Methionine is the signature residue of this site on the viral A-type inclusion protein from Arsenicibacter rosenii. Several of its flexible, oily side chains cluster on the target's helices, with polar residues and a loop alongside.

Target: MLLAFTACQSKTEQHEHHHGGAAKVVAEIDSVGQLEQEILAIHDSIMPQMSELMRLKKTVSAKIEATKDEAVKKGGLAVSGELEQADQAMMSWMNQYNGDTLKKLQPAQAMAYLRDQHGKVTEMRRTMHTSIDHAKAYVQP

Starting binder: MESEEEEEQERSKRRKVRMWIDYVGIYIEFLESDPGSSLDREELEEIKEKFDEVKEKFKDATDPEEFEELMKELQEIYFRMEN

The predicted pose of the binder on its target:
């Protein structure tokens, strides 16, 4: 009883302490998972645009080679650099993102890592959209 | 407990390989469609064969070590496409 009641209450106190701690840890783990899913969804929404980015790199390059206007050439080189930076941002993010360690981190540390990664993947998305938009404008007739 | 950690590592590494398969596949399609590419036609065909093998292995892969090996193969393919 005895200890059933003390284990129960202790039993109450141990159970409450255990339950309270376990419930809080589970809630923090759920938040970690939700943030990781958001990050991965952002990345997955961007990946299909790499096809257009690659085609724009070629089209911009062709316009640079064809023009004799120095202002047009200079604008093309700037746009080409933006497209390359967006490509490198995708590559760099995929290389450095590490989901393997989340389970090994304290929940607060996992959240801090993922908040940093959320900022990085969001900046990558902005860079991708901006470079494509500028390149489309540049190659418009 | 240990099984749960292995499942998490598997899931994480599987997703990373899928991201790289998507990226490398897009790059290969671009190289195939670019008549001005400097990459030798024979080299491109070898890259495509290796990439197809990676995709087939990925379908059946289940553990983190398999995914790590696939990552090495994808990075080698990427390096060949850049050089």
């Amino acid at each position: 009883m005895l200890l059933a009641f003390t284990a129960c209450q202790s039993k109450t106190e141990q159970h409450e302490h255990h339950h309270g701690g376990a419930a809080k840890v589970v809630a923090e783990i759920d938040s970690v998972g939700q943030l990781e899913q958001e990050i991965l969804a952002i990345h997955d929404s961007i990946m299909p645009q790499m096809s257009e980015l690659m085609r724009l790199k070629k089209t911009v390059s062709a316009k640079i080679e064809a023009t004799k206007d120095e202002a047009v050439k200079k604008g093309g080189l700037a746009v080409s650099g933006e497209l390359e930076q967006a490509d490198q941002a995708m590559m760099s993010w995929m290389n450095q993102y590490n989901g393997d360690t989340l389970k090994k981190l304290q929940p607060a540390q996992a959240m801090a890592y993922l908040r940093d990664q959320h900022g990085k993947v969001t900046e990558m998305r902005r860079t991708m959209h901006t470079s494509i938009d500028h390149a489309k404008a540049y190659v418009q007739p | 407990m240990e099984s749960e950690e292995e499942e998490e590592q598997e899931r994480s590494k599987r997703r990373k390989v899928r991201m790289w398969i998507d990226y490398v596949g897009i790059y290969i399609e671009f190289l195939e469609s670019d008549p001005g590419s400097s990459l030798d036609r024979e080299e491109l065909e070898e890259i495509k064969e290796k990439f197809d093998e990676v995709k087939e292995k990925f379908k059946d892969a289940t553990d983190p070590e398999e995914f790590e090996e696939l990552m090495k193969e994808l990075q080698e393919i990427y390096f060949r496409m850049e050089n």

The binder is an 83-residue miniprotein that lays its first helix across the target's M47, M50, M54, M90, M91 and M94 and reaches the loop carrying Y97, G99 and D100. All structures here are computed, and every verdict comes from a predicted interface score rather than a measured affinity.

Each mutant is built on the reference, the best design so far, and succeeds it only if superior by the score. Replacements are always in the binder, and the residues they contact are the target's.

What does E8→M + K16→Y do to the starting design? E8 lies against target K103, near the like charge of E36, and K16 hydrogen-bonds to the backbone of M94, N95 and Y97.

Prediction: Computed binding goes down sharply. M8 finds no steady partner, Y16 bonds only to M94, and binder S12 and K13 lose contacts with D100. A stiff ring probably cannot serve several backbone carbonyls as lysine's amino group can.

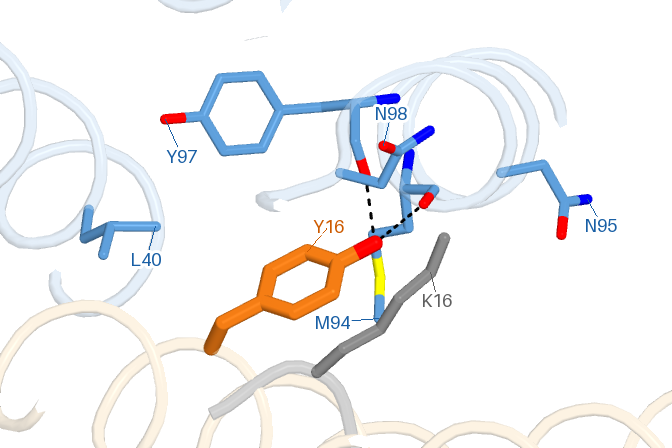
K16→Y is shown near target M94, N95 and Y97, with the old side chain gray, the new one orange and target residues blue. Each close-up shows one of several predicted models, with close polar atoms joined by dashes; the description keeps to bonds found in a majority of the models.

How does Q9→E + W20→H fare? Q9 grazes target D100 and K104, while W20 rests on M91, M94 and N95.

Prediction: The pair is computed to be favorable and becomes the reference. H20 keeps both methionine contacts and hydrogen-bonds to N95, whereas E9 sits near the like charge of D100. A small polar ring may suit this border between oily and polar surface, though neither replacement is tested alone.

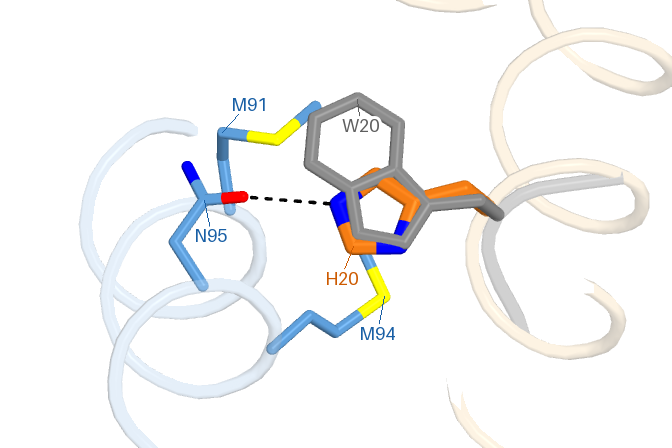
W20→H is shown with target M91, M94 and N95.

What about E9→D + K16→A + Y23→F? E9 neighbors target D100, K16 bonds to the backbone of N95 and Y97, and Y23 lies among the methionines, hydrogen-bonded to D87.

Prediction: Predicted binding is much weaker. D9 gains a salt bridge to K103, and F23 keeps most methionine contacts but cannot bond to D87. A16 merely touches N98, and binder S12 lets go of G99 and D100, suggesting that the lysine helps secure the loop.

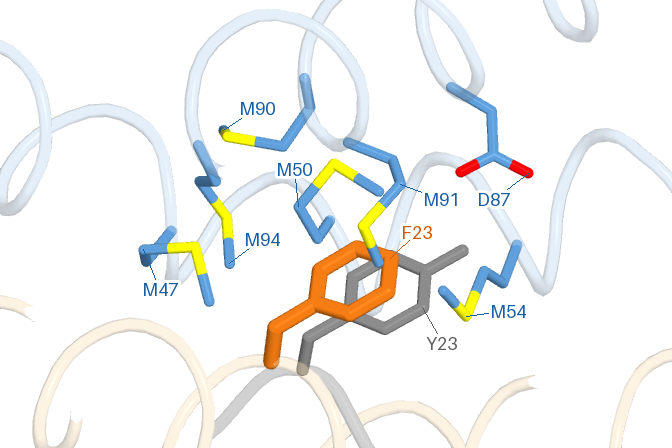
Y23→F is shown among the target methionines and D87.

What follows from Y23→V + I26→K? Y23 spans the target's methionine cluster, and I26 covers M47, M50 and S51.

Prediction: This is predicted to impair binding greatly. V23 reaches only M47 and M94, while K26 leaves M50, touching M47 and making a backbone hydrogen bond with S51. Binder Y27 picks up M50 and D87, but less bulk and an added charge probably suit this oily center poorly.

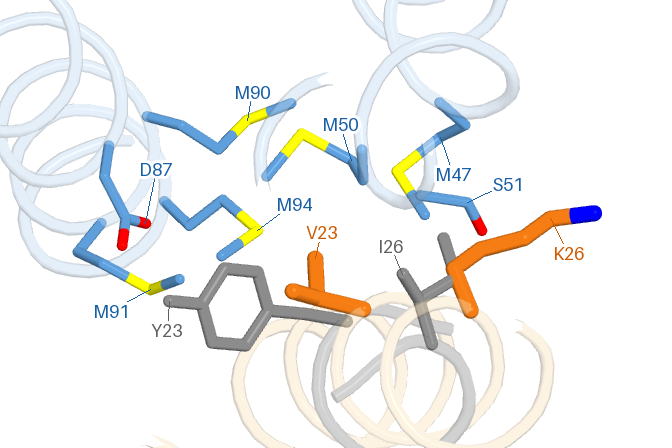
Y23→V + I26→K is shown with target M47, M50, S51 and M94.

Where does M19→Q + Y27→A + F30→Q lead? M19 contacts target H43, W93 and M94, Y27 touches M54, and F30 lies over M54, R55 and K58.

Prediction: Computed binding is about level, so the reference stays. Q19 retains H43 and M94, A27 still meets M54, and Q30 hydrogen-bonds to S51 and K58. These flanking positions seem able to do without large hydrophobic groups.

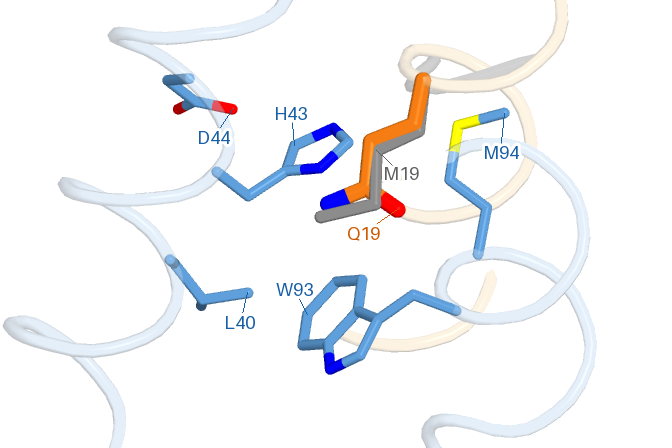
M19→Q is shown with target H43, W93 and M94.

What is the effect of E8→N + E9→I + Y23→F? The glutamates sit by target K103 and D100, respectively, and the tyrosine's hydroxyl bonds to D87.

Prediction: The score hardly moves. N8 bonds to the backbone of G99 and D100, I9 leans on D100, and F23 stays in the methionine cluster. Unless the other replacements compensate, the hydroxyl is dispensable, which casts more suspicion on K16→A in the earlier F23 mutant.

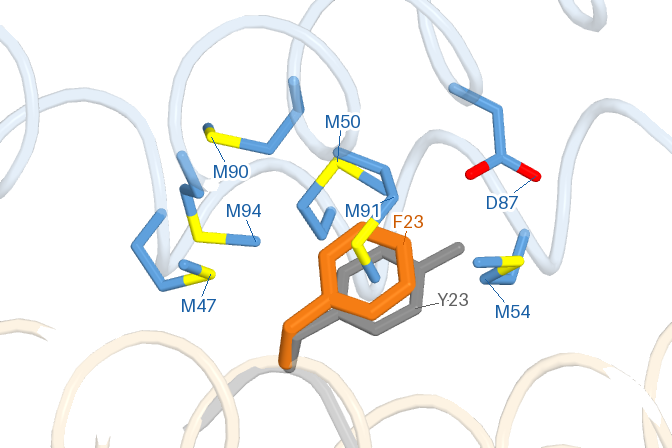
Y23→F is shown with target M47, M50, M90, M94 and D87.

How does F30→Y + Y78→E compare? F30 covers target M54, R55 and K58, and Y78, on the binder's third helix, touches M91.

Prediction: It is neither superior nor inferior by the score. Y30 retains M54 and K58, and E78 still meets M91. Binder S33 gains a hydrogen bond to K58 while H20 loses its bond to N95, so small gains and losses may cancel.

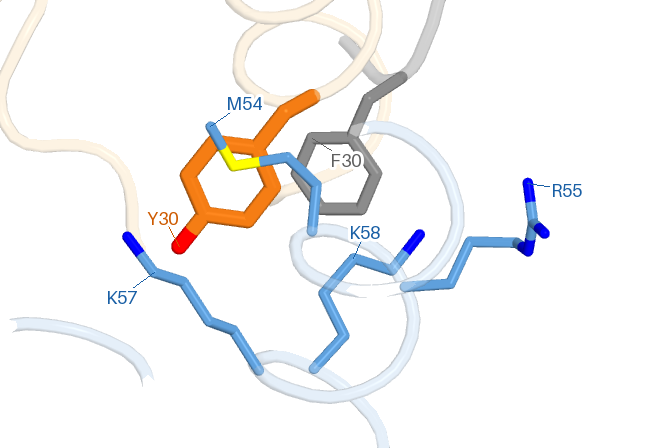
F30→Y is shown with target M54, R55 and K58.

What happens with E4→D + Y23→L? E4 has no steady partner in the reference, whereas Y23 engages the target's methionines and D87.

Prediction: Predicted binding is essentially unchanged. D4 brushes K103, L23 holds M47, M50, M91 and M94, and binder Y27 takes over the bond to D87. With that help, a sizable aliphatic side chain apparently can stand in for the ring.

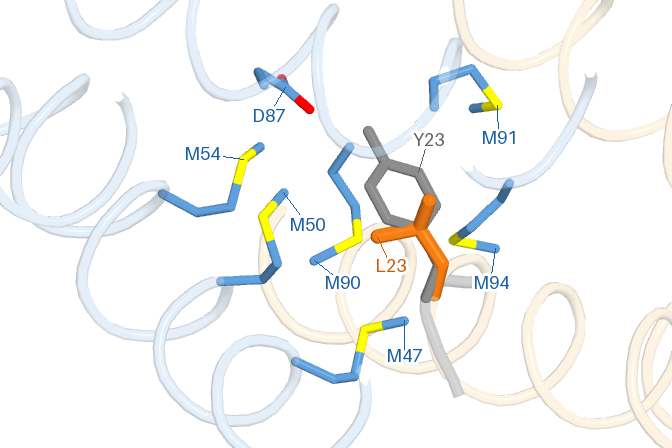
Y23→L is shown amid the target methionines and D87.

What comes of E8→L + E9→R? E8 touches target K103, and each glutamate is near a target acid, E36 or D100.

Prediction: The combination is computed to be unfavorable. L8 has no lasting contact, R9 lies against the positive K103, and binder S12 loses a hydrogen bond to D100. New repulsion and lost packing may outweigh any relief from removing the acids.

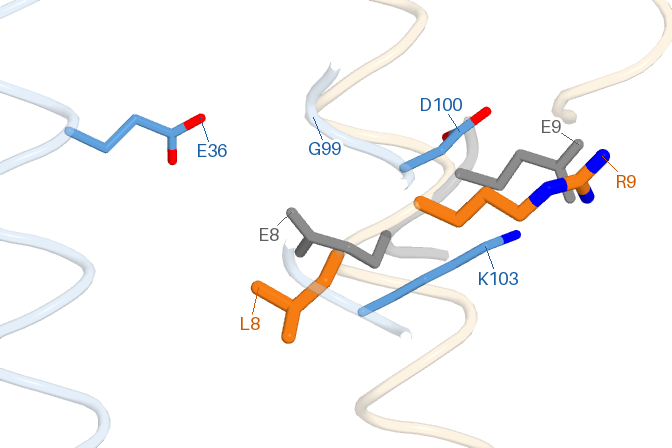
E8→L + E9→R is shown with target E36, D100 and K103.

How does the interface respond to H20→Q + Y27→M? H20 sits on target M91 and M94 and bonds to N95, while Y27 contacts M54.

Prediction: Computed binding goes down. Q20 keeps only M91, M27 scarcely reaches M54, and binder Y23 also loses M54. Since alanine at 27 is tolerated in another mutant, the thinner contact at 20 is the likelier cause.

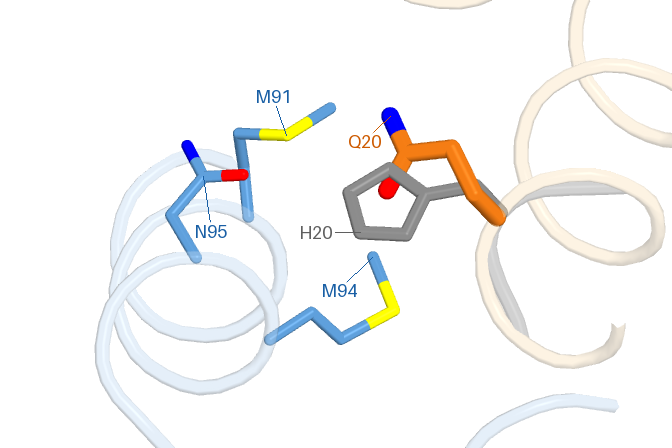
H20→Q is shown with target M91, M94 and N95.

What does K16→R + H20→Y + F30→M bring? K16 bonds to the target backbone at N95 and Y97, H20 meets M91, M94 and N95, and F30 spans M54, R55 and K58.

Prediction: This mutant is inferior by the score. Y20 reproduces the histidine's contacts, but R16 exchanges the Y97 bond for one to M94, and M30 touches only M54. Positive charge alone may not suffice at 16, although any of the replacements could contribute.

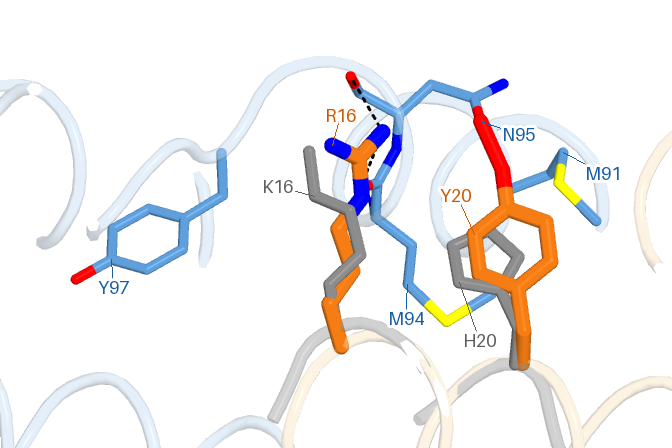
H20→Y + K16→R is shown with target M91, M94, N95 and Y97.

What about E8→D + K16→M + Y23→N? The original residues meet target K103, the backbone of N95 and Y97, and the methionines and D87, respectively.

Prediction: These are predicted to impair binding severely. D8 makes no steady contact, M16 touches Y97 without bonding, and N23 keeps only M47 and M94. Binder S12 again loses its hold on the loop, so both the polar anchor and the oily center probably suffer.

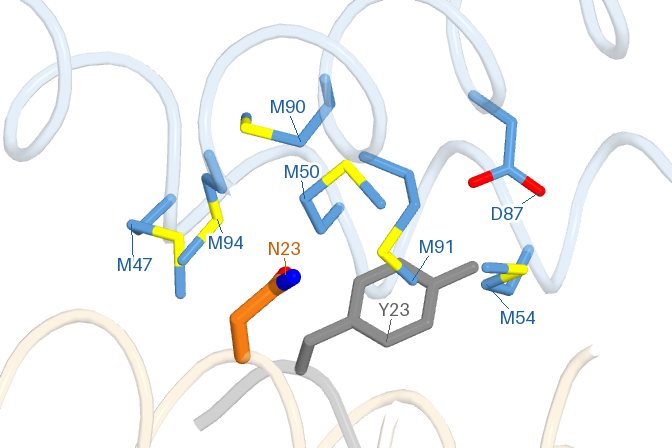
Y23→N is shown among the target methionines and D87.

How does R15→N + F30→L + Y78→F turn out? R15 forms a salt bridge with target E36 and rests on L40, F30 covers M54, R55 and K58, and Y78 touches M91.

Prediction: Predicted binding is far weaker. N15 keeps L40 without the salt bridge, L30 keeps only M54, and F78 stays on M91. Binder S12 parts from D100, while binder D22 and E68 approach target acids. Positions 30 and 78 accept other replacements, so the missing arginine is the leading suspect.

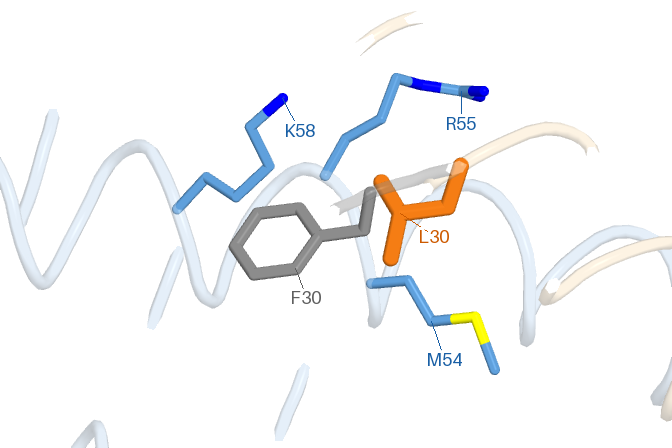
F30→L is shown with target M54, R55 and K58.

What results from E9→K + F30→Y? E9 is close to the target's acidic D100, and F30 lies across M54, R55 and K58.

Prediction: Computed binding holds roughly steady. K9 only skims D100, and Y30 contacts just M54. Reversing the charge yields no salt bridge, which suggests that position 9 is peripheral.

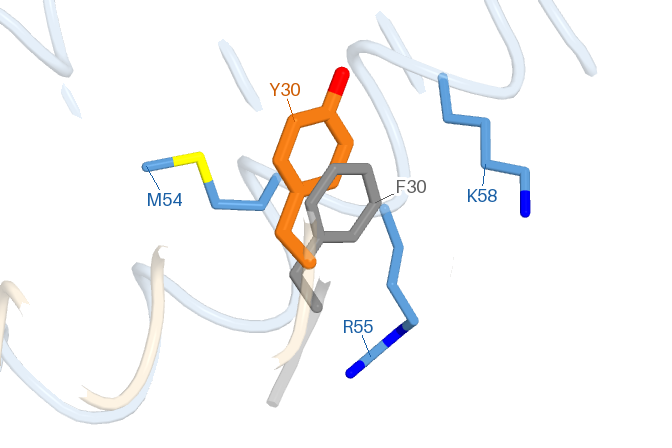
F30→Y is shown beside target M54, R55 and K58.

What is the effect of E8→A + S12→A + S33→G? E8 touches target K103, S12 nestles against G99 and D100 and hydrogen-bonds to both, and S33 has no steady partner.

Prediction: The mutant about ties with the reference. A8 still touches K103, A12 still fits against G99 and D100, and G33 stays out of contact. Small size may matter more at 12 than hydrogen bonding, so the serine's lost bonds in other mutants could be a symptom of poor fit.

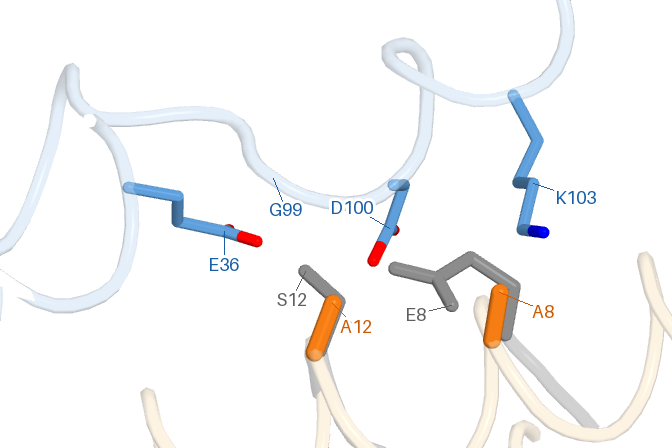
S12→A + E8→A is shown with target G99, D100 and K103.

Where does K13→L + K16→E + F30→L lead? K13 forms a salt bridge with target D100, K16 bonds to the backbone of N95 and Y97, and F30 covers M54, R55 and K58.

Prediction: Computed binding drops steeply. L30 retains M54 and R55, but L13 has no steady contact, E16 only grazes M94, and binder S12 loses its loop contacts. Removing both lysines and facing backbone carbonyls with an acid probably undoes the attachment to the loop.

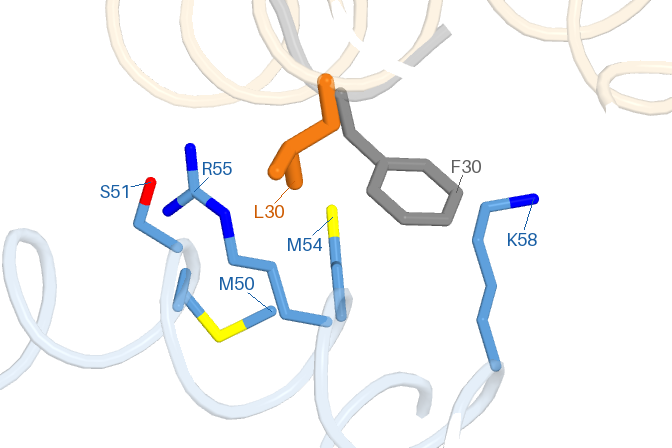
F30→L is shown with target S51, M54, R55 and K58.

How does M19→Q + F30→V + Q75→H fare? M19 touches target H43, W93 and M94, F30 covers M54, R55 and K58, and Q75, on the third helix, has no steady partner.

Prediction: Predicted binding is stronger, and this mutant becomes the reference. Q19 keeps H43 and M94, V30 keeps M54 and R55, and H75 adds a hydrogen bond to N95. That bond is a plausible source of the gain, since Q19 also appears in a neutral mutant, but V30 may share the credit.

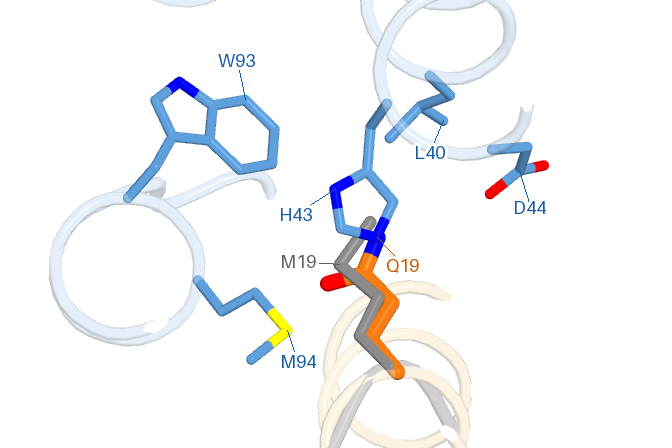
M19→Q is shown beside target H43, W93 and M94.

What happens with S12→H + H20→L + I26→L? S12 fits against target G99 and D100, H20 meets M91, M94 and N95, and I26 covers M47, M50 and S51.

Prediction: The set is computed to be strongly unfavorable. H12 keeps only G99, L20 only M91, and L26 only M47. Histidine may be too bulky beside the loop and leucine the wrong shape at 26, but the effects cannot be separated.

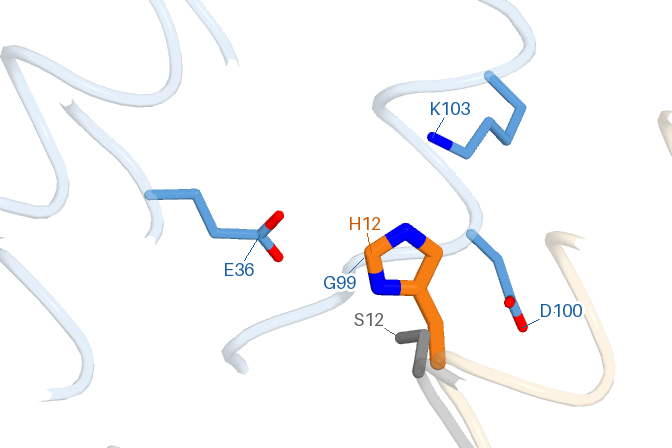
S12→H is shown with target G99, D100 and K103.

What does I26→E + E29→Y do? I26 rests on target M47, M50 and S51, and E29 just reaches R55.

Prediction: It is far inferior by the score. E26 keeps M50 and hydrogen-bonds to S51 but loses M47, while Y29 only brushes S51 and R55. Binder E82 also approaches the like charge of target D87. As with lysine at 26, a charge probably sits badly on the methionines.

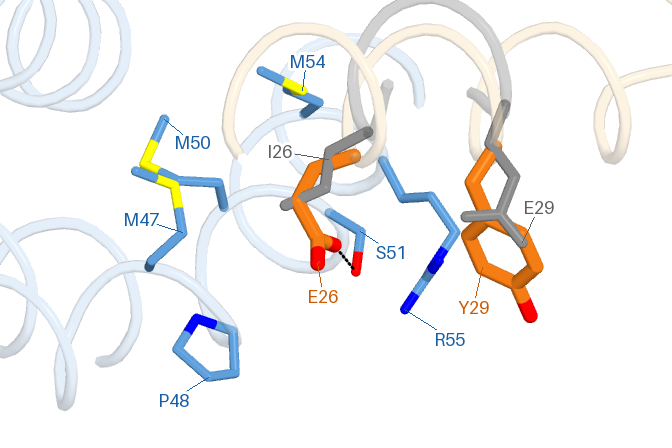
I26→E + E29→Y is shown with target M47, M50, S51 and R55.

The best design overall carries Q9→E + M19→Q + W20→H + F30→V + Q75→H. Its modelled interface is confident, and its predicted binding is far stronger than that of the starting design.

Final binder: MESEEEEEEERSKRRKVRQHIDYVGIYIEVLESDPGSSLDREELEEIKEKFDEVKEKFKDATDPEEFEELMKELHEIYFRMEN

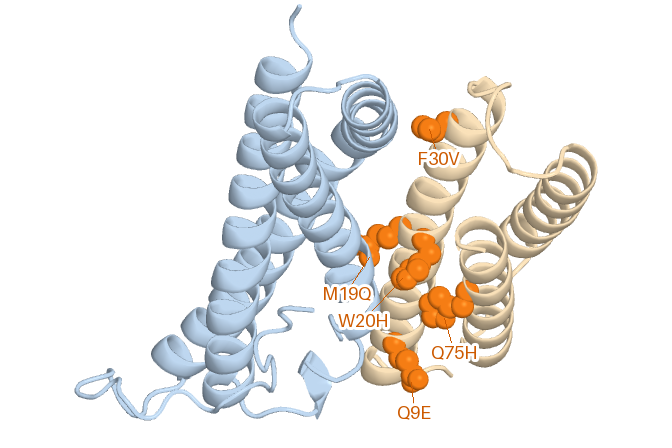
The final complex is shown with the target pale blue, the binder pale orange and side chains that differ from the start as orange spheres.

What, then, does this target want from a binder? At the methionine cluster, the predictions favor a sizable hydrophobic side chain at binder position 23 (tyrosine, phenylalanine or leucine) and isoleucine at 26. Around the loop they favor K16 for the target backbone, a small residue at 12, and retaining K13 and R15 opposite target D100 and E36. Histidines at 20 and 75, both bonding to target N95, accompany the predicted gains. Binder positions 8, 9, 19, 27, 30 and 78 are more permissive.

The predictions argue against short side chains such as valine or asparagine at 23, charge at 26, bulk at 12 and replacing K16, even with arginine. Because every mutant combines replacements, each of these preferences is an inference.